# Reshaping a nanobody interface on a DUF4398 domain-containing protein

The target is a DUF4398 domain-containing protein from the marine bacterium Thalassolituus; the chain used here may be one domain of it. DUF stands for "domain of unknown function". Every structure and every binding effect described here is computed, and nothing has been measured.

Target sequence: MFRPKNITIPLSLMIFLSACTEEIAGDVKLTDFQTIPSQILVCAETHRQYGEMFEAAIEYKLDDLDFLEQHAEKNKQYAKVFYRIFDGYDQIERENAEEETEEYTSMIKKRRPEEIAAMSQNCLWLLIETTPSQ

The binder is a nanobody, a single antibody domain that reaches its target mainly through three loops, CDR1, CDR2 and CDR3. Both chains are numbered sequentially from their first residue.

Starting binder sequence: QVQLVESGGGLVQAGGSLRLSCAASGFIDSILSMAWYRQAPGKEREWVAAIIVRTGNTRYADSVKGRFTISRDNAKNTVYLQMNSLKPEDTAVYYCNVKAITPSDDVVNYWGQGTQVTVSA

Computed backbone of the complex, before any changes:
Amino acid sequence: MFRPKNITIPLSLMIFLSACTEEIAGDVKLTDFQTIPSQILVCAETHRQYGEMFEAAIEYKLDDLDFLEQHAEKNKQYAKVFYRIFDGYDQIERENAEEETEEYTSMIKKRRPEEIAAMSQNCLWLLIETTPSQ
Amino acid sequence: QVQLVESGGGLVQAGGSLRLSCAASGFIDSILSMAWYRQAPGKEREWVAAIIVRTGNTRYADSVKGRFTISRDNAKNTVYLQMNSLKPEDTAVYYCNVKAITPSDDVVNYWGQGTQVTVSA
Repeated sequence: MFRPKNITIPLSLMIFLSACTEEIAGDVKLTDFQTIPSQILVCAETHRQYGEMFEAAIEYKLDDLDFLEQHAEKNKQYAKVFYRIFDGYDQIERENAEEETEEYTSMIKKRRPEEIAAMSQNCLWLLIETTPSQ
Repeated sequence: QVQLVESGGGLVQAGGSLRLSCAASGFIDSILSMAWYRQAPGKEREWVAAIIVRTGNTRYADSVKGRFTISRDNAKNTVYLQMNSLKPEDTAVYYCNVKAITPSDDVVNYWGQGTQVTVSA
């Protein structure tokens, strides 16, 4: 994906920032997790990792600093929201979720950037769908 | 306080088009999503379309896919619903919904008062 203002972004970062919303066959999917607490925990960990990816891009002094800072901050905010929701489940639900999600979270730093971006997108839909209407 | 104002409803013949607008105040950086719901007389409110503000990703109810388009003005806190190929079954009060994140990291919902859309056969 190009930005029209002559900003040059490395191809790997362009894939990272332009990741599509469709899940790729073979990637871990949010629906692979059996319970809502497990899905919420996956989403918290995914957004923590996604924020760290944008912070790393800032550290390497990539050109569009304001864009990177906004995304880093937003993903950290989403992570906090998901952790807060997760902390509201009872202890048994949290322990079961930690067990079910262990493989995903232990390998999260090795996951492809586009997999993290796709998971983040589905997590935002989960958040929208699970937040009470009042 | 978030204030939502819908506009653009009205009476239209089947096959016609309308464009709904919803302006939201006060939470550009805290808004998670903007959406449209509708409620026909005697029915429960149903979701129509939504957009995730940060990414622009959209989703639609099956009953409106290919006919309705949700979009957002990047410079304003305004969401639109372009409704094409309207059918009598689209007749409803259309409501704007905004989900926002509070400073305490809670997600809250805001609702507009609604705008009437009536599609005559």

The modelled site is mostly helical. Its greasy centre is formed by the target's Leu124, Trp125, Leu127 and Ile128, with Tyr78 and Val81 alongside. Around this lie polar and charged residues: Gln70, His71, Lys74, Gln77, Lys80, Arg84, Gln121, Asn122 and Glu129. A loop from Thr131 to Gln134 borders one side.

In the starting model, the binder's Leu32 (CDR1), Ile52 (CDR2) and Ile101 (CDR3) cover greasy surface. Arg59 (CDR2) pairs with the target's Glu129, and Asp106 (CDR3) pairs with Arg84. Each round below tests an edit against the running best, which begins as this starting design.

## Round 1: Ile52Asp

The edit swaps a greasy CDR2 side chain for a shorter, charged one. The predicted effect is neutral, so the starting design remains the running best. Ile52 sits against the target's Leu124, Trp125 and Ile128; Asp52 keeps the last two but loses Leu124. The whole pose shifts, and Tyr37 of the binder gains contacts with Thr130 and Thr131 while Thr55 and Asn57 lose hydrogen bonds. Those new contacts may offset the poorer match between a charge and a greasy surface.

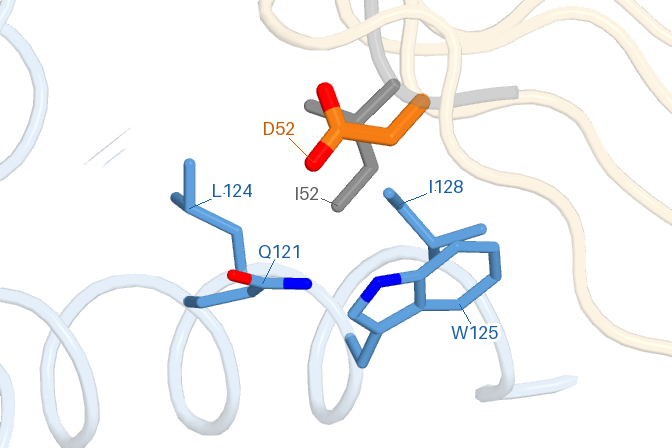
Ile52Asp beside the target's Gln121, Leu124, Trp125 and Ile128, with the old side chain in gray, the new one in orange and target residues in blue. Here and below, any dashes link polar atoms that lie close in one sampled model; the text counts only contacts that most of the models share.

## Round 2: Ile52Tyr

The same CDR2 position now receives a large aromatic ring. The predicted effect is strongly negative, and the running best is unchanged. Ile52 fills a compact spot over Leu124, Trp125 and Ile128 of the target. With Tyr52 the model settles on no reliable arrangement, so there are no new contacts to interpret. Tyrosine's extra bulk may be hard to fit here, but that is only an inference.

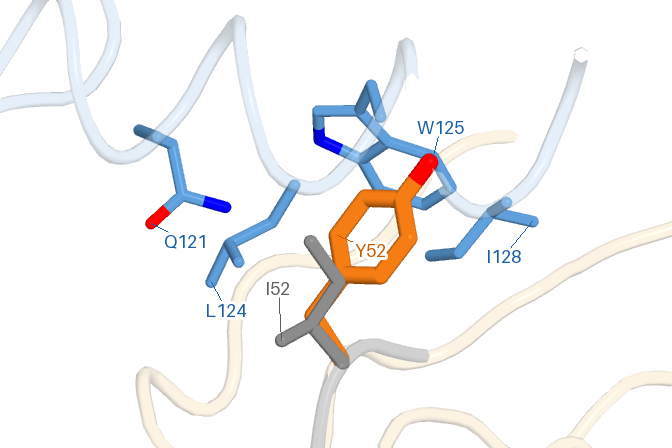
Ile52Tyr laid onto the earlier design's pose, near the target's Gln121, Leu124, Trp125 and Ile128.

## Round 3: Arg59Tyr

This edit replaces a long, positively charged side chain in CDR2 with a neutral aromatic one. The predicted effect is strongly negative, and the running best stays put. Arg59 does three things in the model: it forms a salt bridge with the target's Glu129, hydrogen-bonds to Asn122 and lies against Trp125. The tyrosine variant has no dependable pose, so its own contacts are unknown. Tyrosine cannot replace the positive charge facing Glu129, which probably matters.

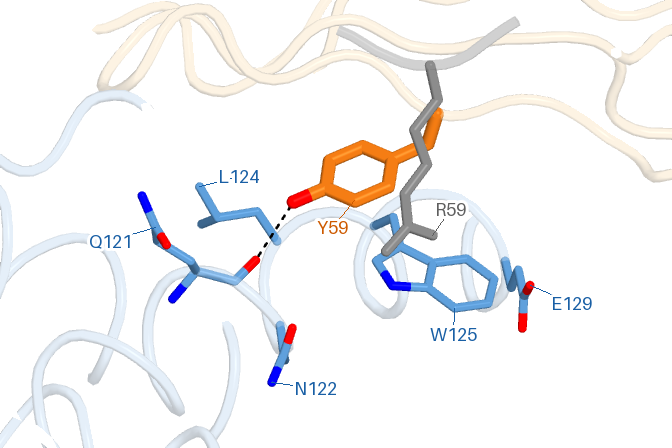
Arg59Tyr near the target's Gln121, Asn122, Leu124, Trp125 and Glu129.

## Round 4: Lys99Tyr

In CDR3, a flexible charged chain gives way to a bulky ring. The predicted effect is strongly negative, and the edit is not carried forward. Lys99 rests against the target's Ile128. Tyr99 turns instead to Thr131, touching it and hydrogen-bonding to its backbone, while the binder's Asn109 and Trp111 lose their hydrogen bonds to the backbones of Pro132 and Gln134. The larger side chain may disturb these neighbours, making its own new bond a poor trade.

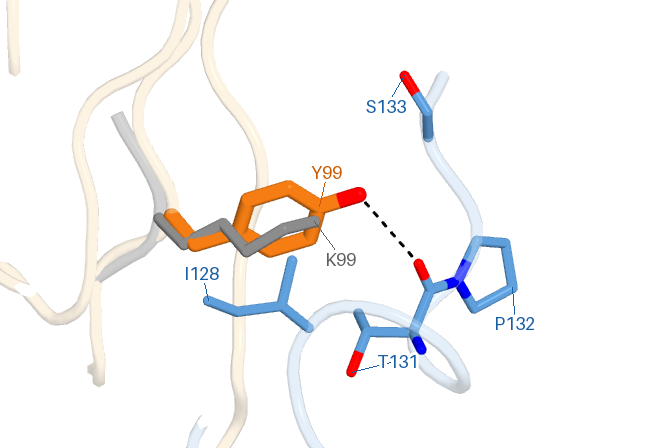
Lys99Tyr near the target's Ile128, Thr131, Pro132 and Ser133.

## Round 5: Lys99Pro

Position 99 is tried again, this time with a small, rigid residue. The predicted effect is negative, though less severely so than with tyrosine, and the running best holds. Pro99 keeps the contact with the target's Ile128. The losses are elsewhere: Asn57 no longer touches Trp125, and Trp111 gives up its hydrogen bond to the backbone of Gln134. Proline's stiffness may restrict how CDR3 settles.

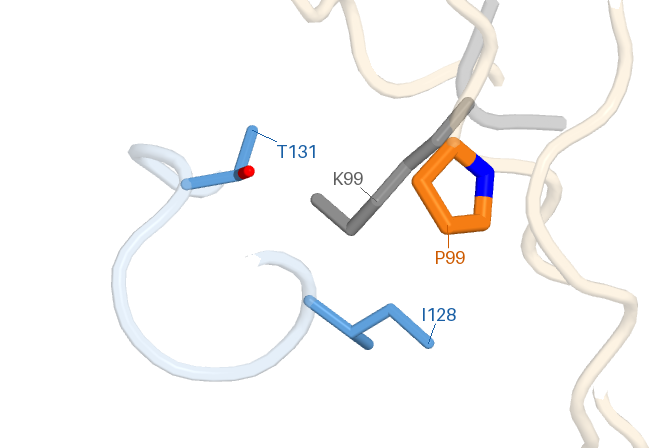
Lys99Pro near the target's Ile128 and Thr131.

## Round 6: Arg59Ile

Here the CDR2 arginine becomes a greasy, branched residue. The predicted effect is strongly negative, so Arg59 stays. Isoleucine could in principle touch the target's Trp125, but it can neither pair with Glu129 nor hydrogen-bond through its side chain to Asn122. The model offers no trustworthy pose, so what Ile59 actually does remains unclear. The lost charge is again a plausible cause.

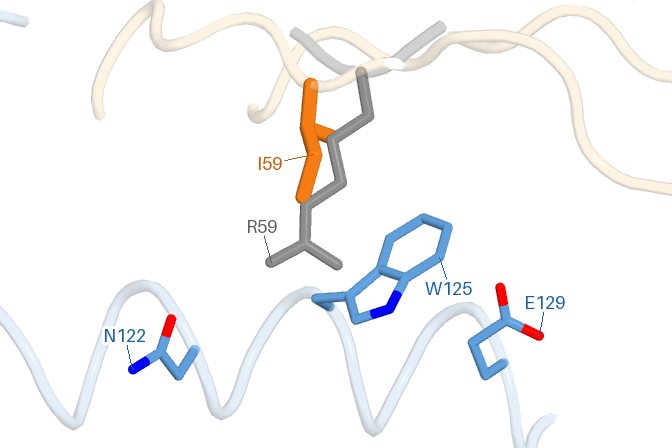
Arg59Ile near the target's Asn122, Trp125 and Glu129.

## Round 7: Asn57Ser

This CDR2 edit trades one small polar side chain for an even smaller one. The predicted effect is negligible, and the running best does not change. Ser57 keeps everything Asn57 had: contact with the target's Gln121 and Trp125, plus a hydrogen bond to Trp125. Trp111 of the binder also picks up contact with Ser133. Serine is small and polar too, which probably explains why so little changes.

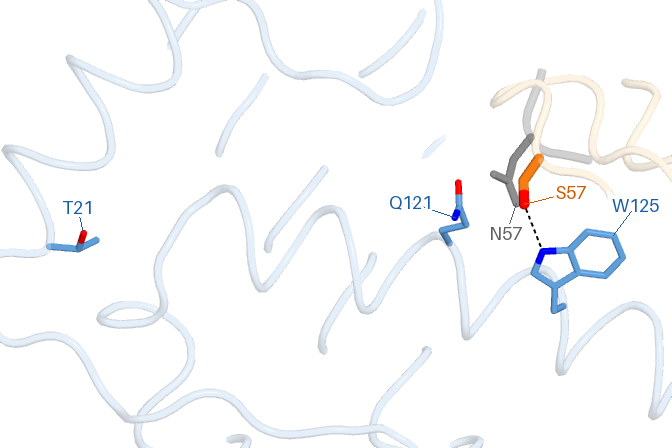
Asn57Ser near the target's Thr21, Gln121 and Trp125.

## Round 8: Arg59Ser

Position 59 now loses both its length and its charge. The predicted effect is negative, and the running best is kept. This time there is a pose to read. Ser59 still touches the target's Trp125, but the hydrogen bond to Asn122 and the salt bridge with Glu129 are gone. A new contact between the binder's Trp111 and Ser133 does not make up for them. Serine is too short and uncharged to replace what arginine supplies.

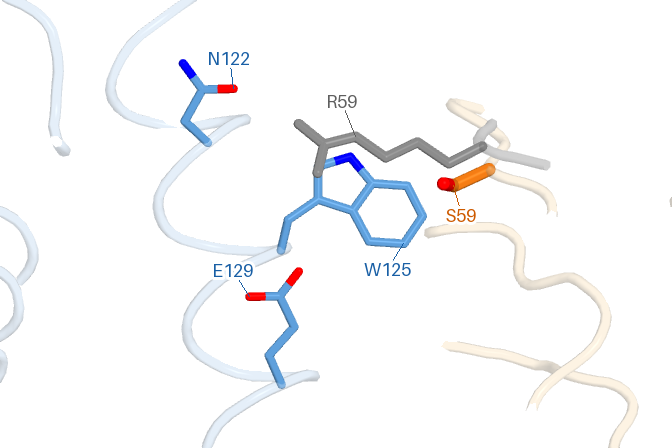
Arg59Ser near the target's Asn122, Trp125 and Glu129.

## Round 9: Thr55Met

In CDR2, a small polar residue becomes a long, greasy one. The predicted effect is close to nil, and threonine is retained in the running best. Thr55 hydrogen-bonds to the target's Gln121; Met55 gives that up and only grazes His71. The binder's Asn57 and Trp111 also lose contacts. Why these losses carry no clear predicted cost is not evident from the contacts.

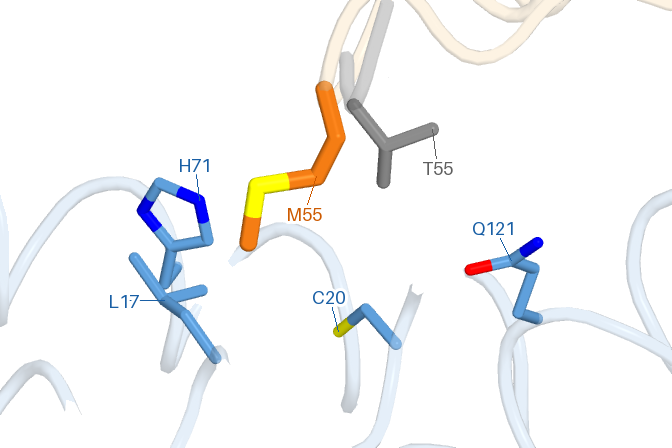
Thr55Met near the target's Leu17, Cys20, His71 and Gln121.

## Round 10: Asp105Tyr

This edit replaces a short, negatively charged CDR3 side chain with a large aromatic one. The predicted effect is positive, and Asp105Tyr joins the running best. Asp105 touches only the target's Lys80. Tyr105 covers Gln77, Lys80 and Val81 and adds a hydrogen bond to Lys80, while Trp111 gains contact with Ser133. A broad ring can lie against both the greasy Val81 and the carbon chains of its polar neighbours, a likely source of the gain.

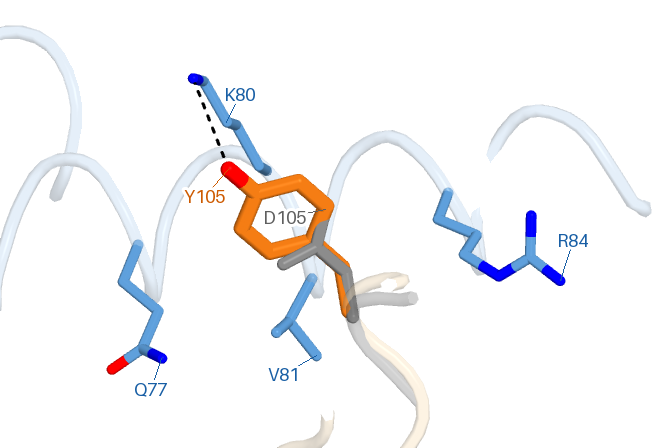
Asp105Tyr near the target's Gln77, Lys80, Val81 and Arg84.

## Round 11: Ser104Tyr

Next door in CDR3, another small residue becomes tyrosine, now on top of Tyr105. The predicted effect is neutral, and Ser104 remains. Ser104 lies at the edge of the interface, just within reach of the target's Arg84. In the variant, residue 104 hydrogen-bonds to Arg84, but through its backbone, so the new ring itself earns no listed contact. Size alone adds little if the side chain finds no surface to cover.

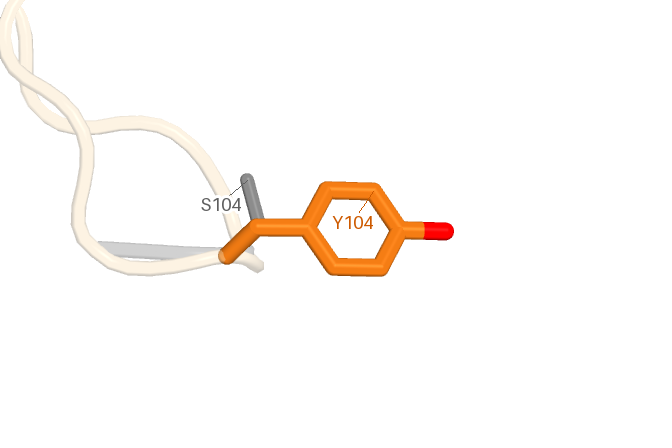
Ser104Tyr, with no target residue close enough to be drawn.

## Round 12: Leu32Lys

A greasy CDR1 residue is exchanged for a positively charged one. The predicted effect is strongly negative, and the running best keeps leucine. Leu32 nestles against the target's Leu127 and Ile128, whereas Lys32 is left with a marginal approach to Tyr78. The pose shifts, Ser30 loses hydrogen bonds to Lys74 and Gln77, and the binder's Arg54 ends up near Lys74, which carries the same charge. Placing a charge where the target is greasy probably drives the loss.

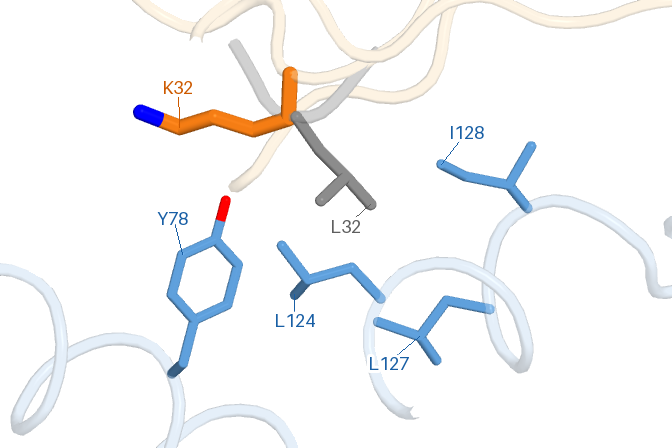
Leu32Lys near the target's Tyr78, Leu124, Leu127 and Ile128.

## Round 13: Tyr105Phe

This edit removes only the hydroxyl group from the CDR3 tyrosine, leaving the ring. The predicted effect is negligible, and Tyr105 stays in the running best. Phe105 keeps contact with the target's Gln77, Lys80 and Val81 but loses the hydrogen bond to Lys80. This suggests that the ring's coverage matters more here than that bond.

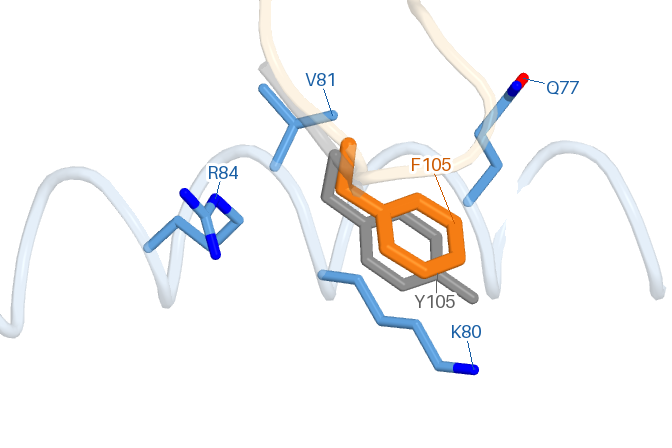
Tyr105Phe near the target's Gln77, Lys80, Val81 and Arg84.

## Round 14: Arg59Tyr

The edit from Round 3 returns, now in the background that carries Tyr105. The predicted effect is again strongly negative, and arginine is kept. This time the pose is readable: Tyr59 touches the target's Trp125 and hydrogen-bonds to Gln121, but the salt bridge with Glu129 is lost. Asn57 and Lys99 each lose a hydrogen bond as well. An aromatic contact and a new polar bond do not appear to replace the charge pairing.

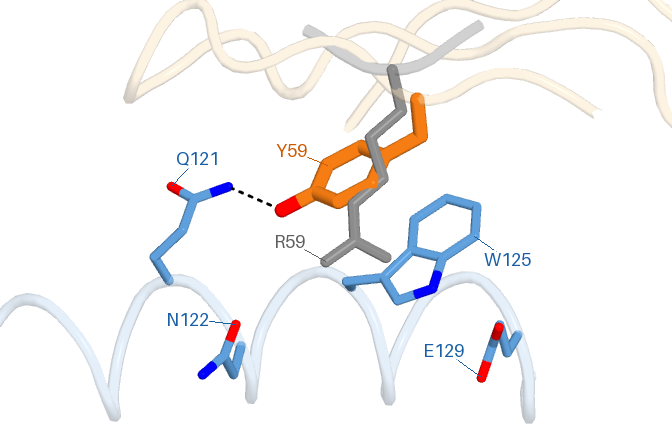
Arg59Tyr near the target's Gln121, Asn122, Trp125 and Glu129.

## Round 15: Lys99Met

Position 99 in CDR3 receives a long, flexible side chain without a charge. The predicted effect is neutral, and the running best stands. In this background Lys99 touches the target's Ile128 and hydrogen-bonds to the backbone of Thr131; Met99 drops the bond but touches both residues. The binder's Leu32 also reaches Leu124. Methionine resembles lysine in length and flexibility, which may be why it is tolerated.

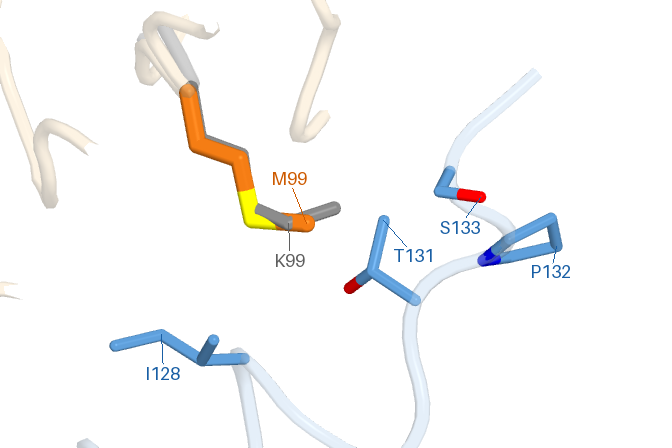
Lys99Met near the target's Ile128, Thr131, Pro132 and Ser133.

## Round 16: Val107Leu

This edit slightly enlarges a greasy CDR3 residue. The predicted effect is about zero, and valine remains. Val107 touches the target's Leu127 and Thr131; Leu107 keeps both and adds Val81. Leu32 and Arg59 also gain contacts, but Asn109 loses its hydrogen bond to the backbone of Pro132. The gains and the loss may roughly cancel.

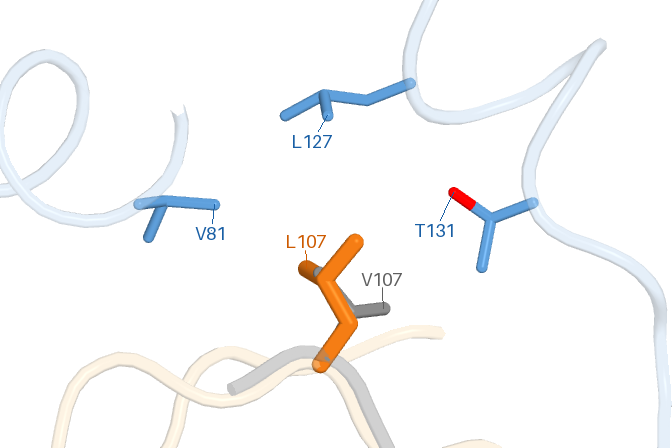
Val107Leu near the target's Val81, Leu127 and Thr131.

## Round 17: Thr55Ile

Thr55 in CDR2 is tested again, with a branched, greasy replacement. The predicted effect is neutral, so the running best is unaltered. Ile55 exchanges the hydrogen bond to the target's Gln121 for simple contact with the same residue. As in Round 9, losing that bond brings no clear predicted penalty, so it is probably worth little.

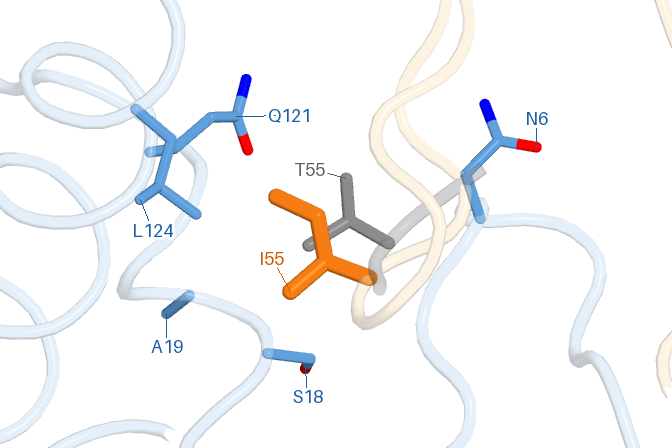
Thr55Ile near the target's Asn6, Ser18, Ala19, Gln121 and Leu124.

## Round 18: Arg54Leu

A long, charged CDR2 residue becomes a compact, greasy one. The predicted effect is positive, and Arg54Leu enters the running best. Arg54 hydrogen-bonds to the target's Asn75 and Ser120 and touches Tyr78. Leu54 gives up both bonds but lies against Gln70, His71, Lys74 and Tyr78. Thr55 loses its bond to Gln121 while Asn57 gains one. Leucine probably suits this patch because it covers more surface and brings no positive charge near Lys74.

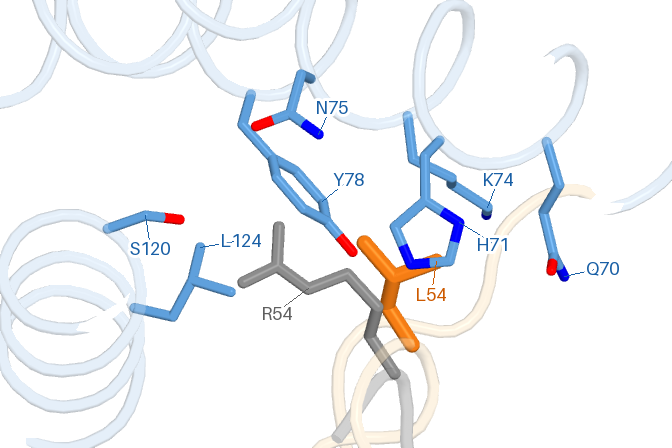
Arg54Leu near the target's Gln70, His71, Lys74, Asn75, Tyr78, Ser120 and Leu124.

## The final design

The best design overall is the starting nanobody with Arg54Leu/Asp105Tyr. Its predicted improvement over the start is large, and its modelled interface is confident.

Final binder sequence: QVQLVESGGGLVQAGGSLRLSCAASGFIDSILSMAWYRQAPGKEREWVAAIIVLTGNTRYADSVKGRFTISRDNAKNTVYLQMNSLKPEDTAVYYCNVKAITPSYDVVNYWGQGTQVTVSA

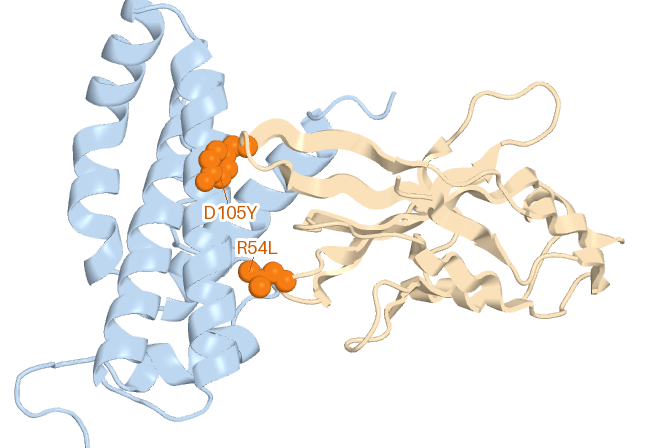
The whole final complex, with the target in pale blue, the binder in pale orange, and the changed side chains at positions 54 and 105 as orange spheres.

## What this target wants from a binder

The predictions favor a greasy core with a few well-placed polar anchors. At position 32, leucine suits the target's Leu127 and Ile128, and lysine is strongly disfavored. Position 52 tolerates isoleucine or, with a shifted pose, aspartate, but not tyrosine.

Position 59 gives the most consistent lesson: keep arginine opposite Glu129. Tyrosine, isoleucine and serine all fare worse, and none can form that salt bridge.

Position 105 calls for a broad aromatic ring over Gln77, Lys80 and Val81; tyrosine and phenylalanine are predicted to serve about equally. Position 54 favors leucine beside His71, Lys74 and Tyr78, over an arginine that makes more hydrogen bonds.

At position 99, a long, flexible chain works with or without a charge, while tyrosine and proline are best avoided. Positions 55, 57, 104 and 107 are forgiving of the edits tried, so they offer room for change but little evident gain.

In general, the predictions favor covering surface over collecting hydrogen bonds, keeping charge off the greasy centre, and keeping the one positive charge that faces Glu129.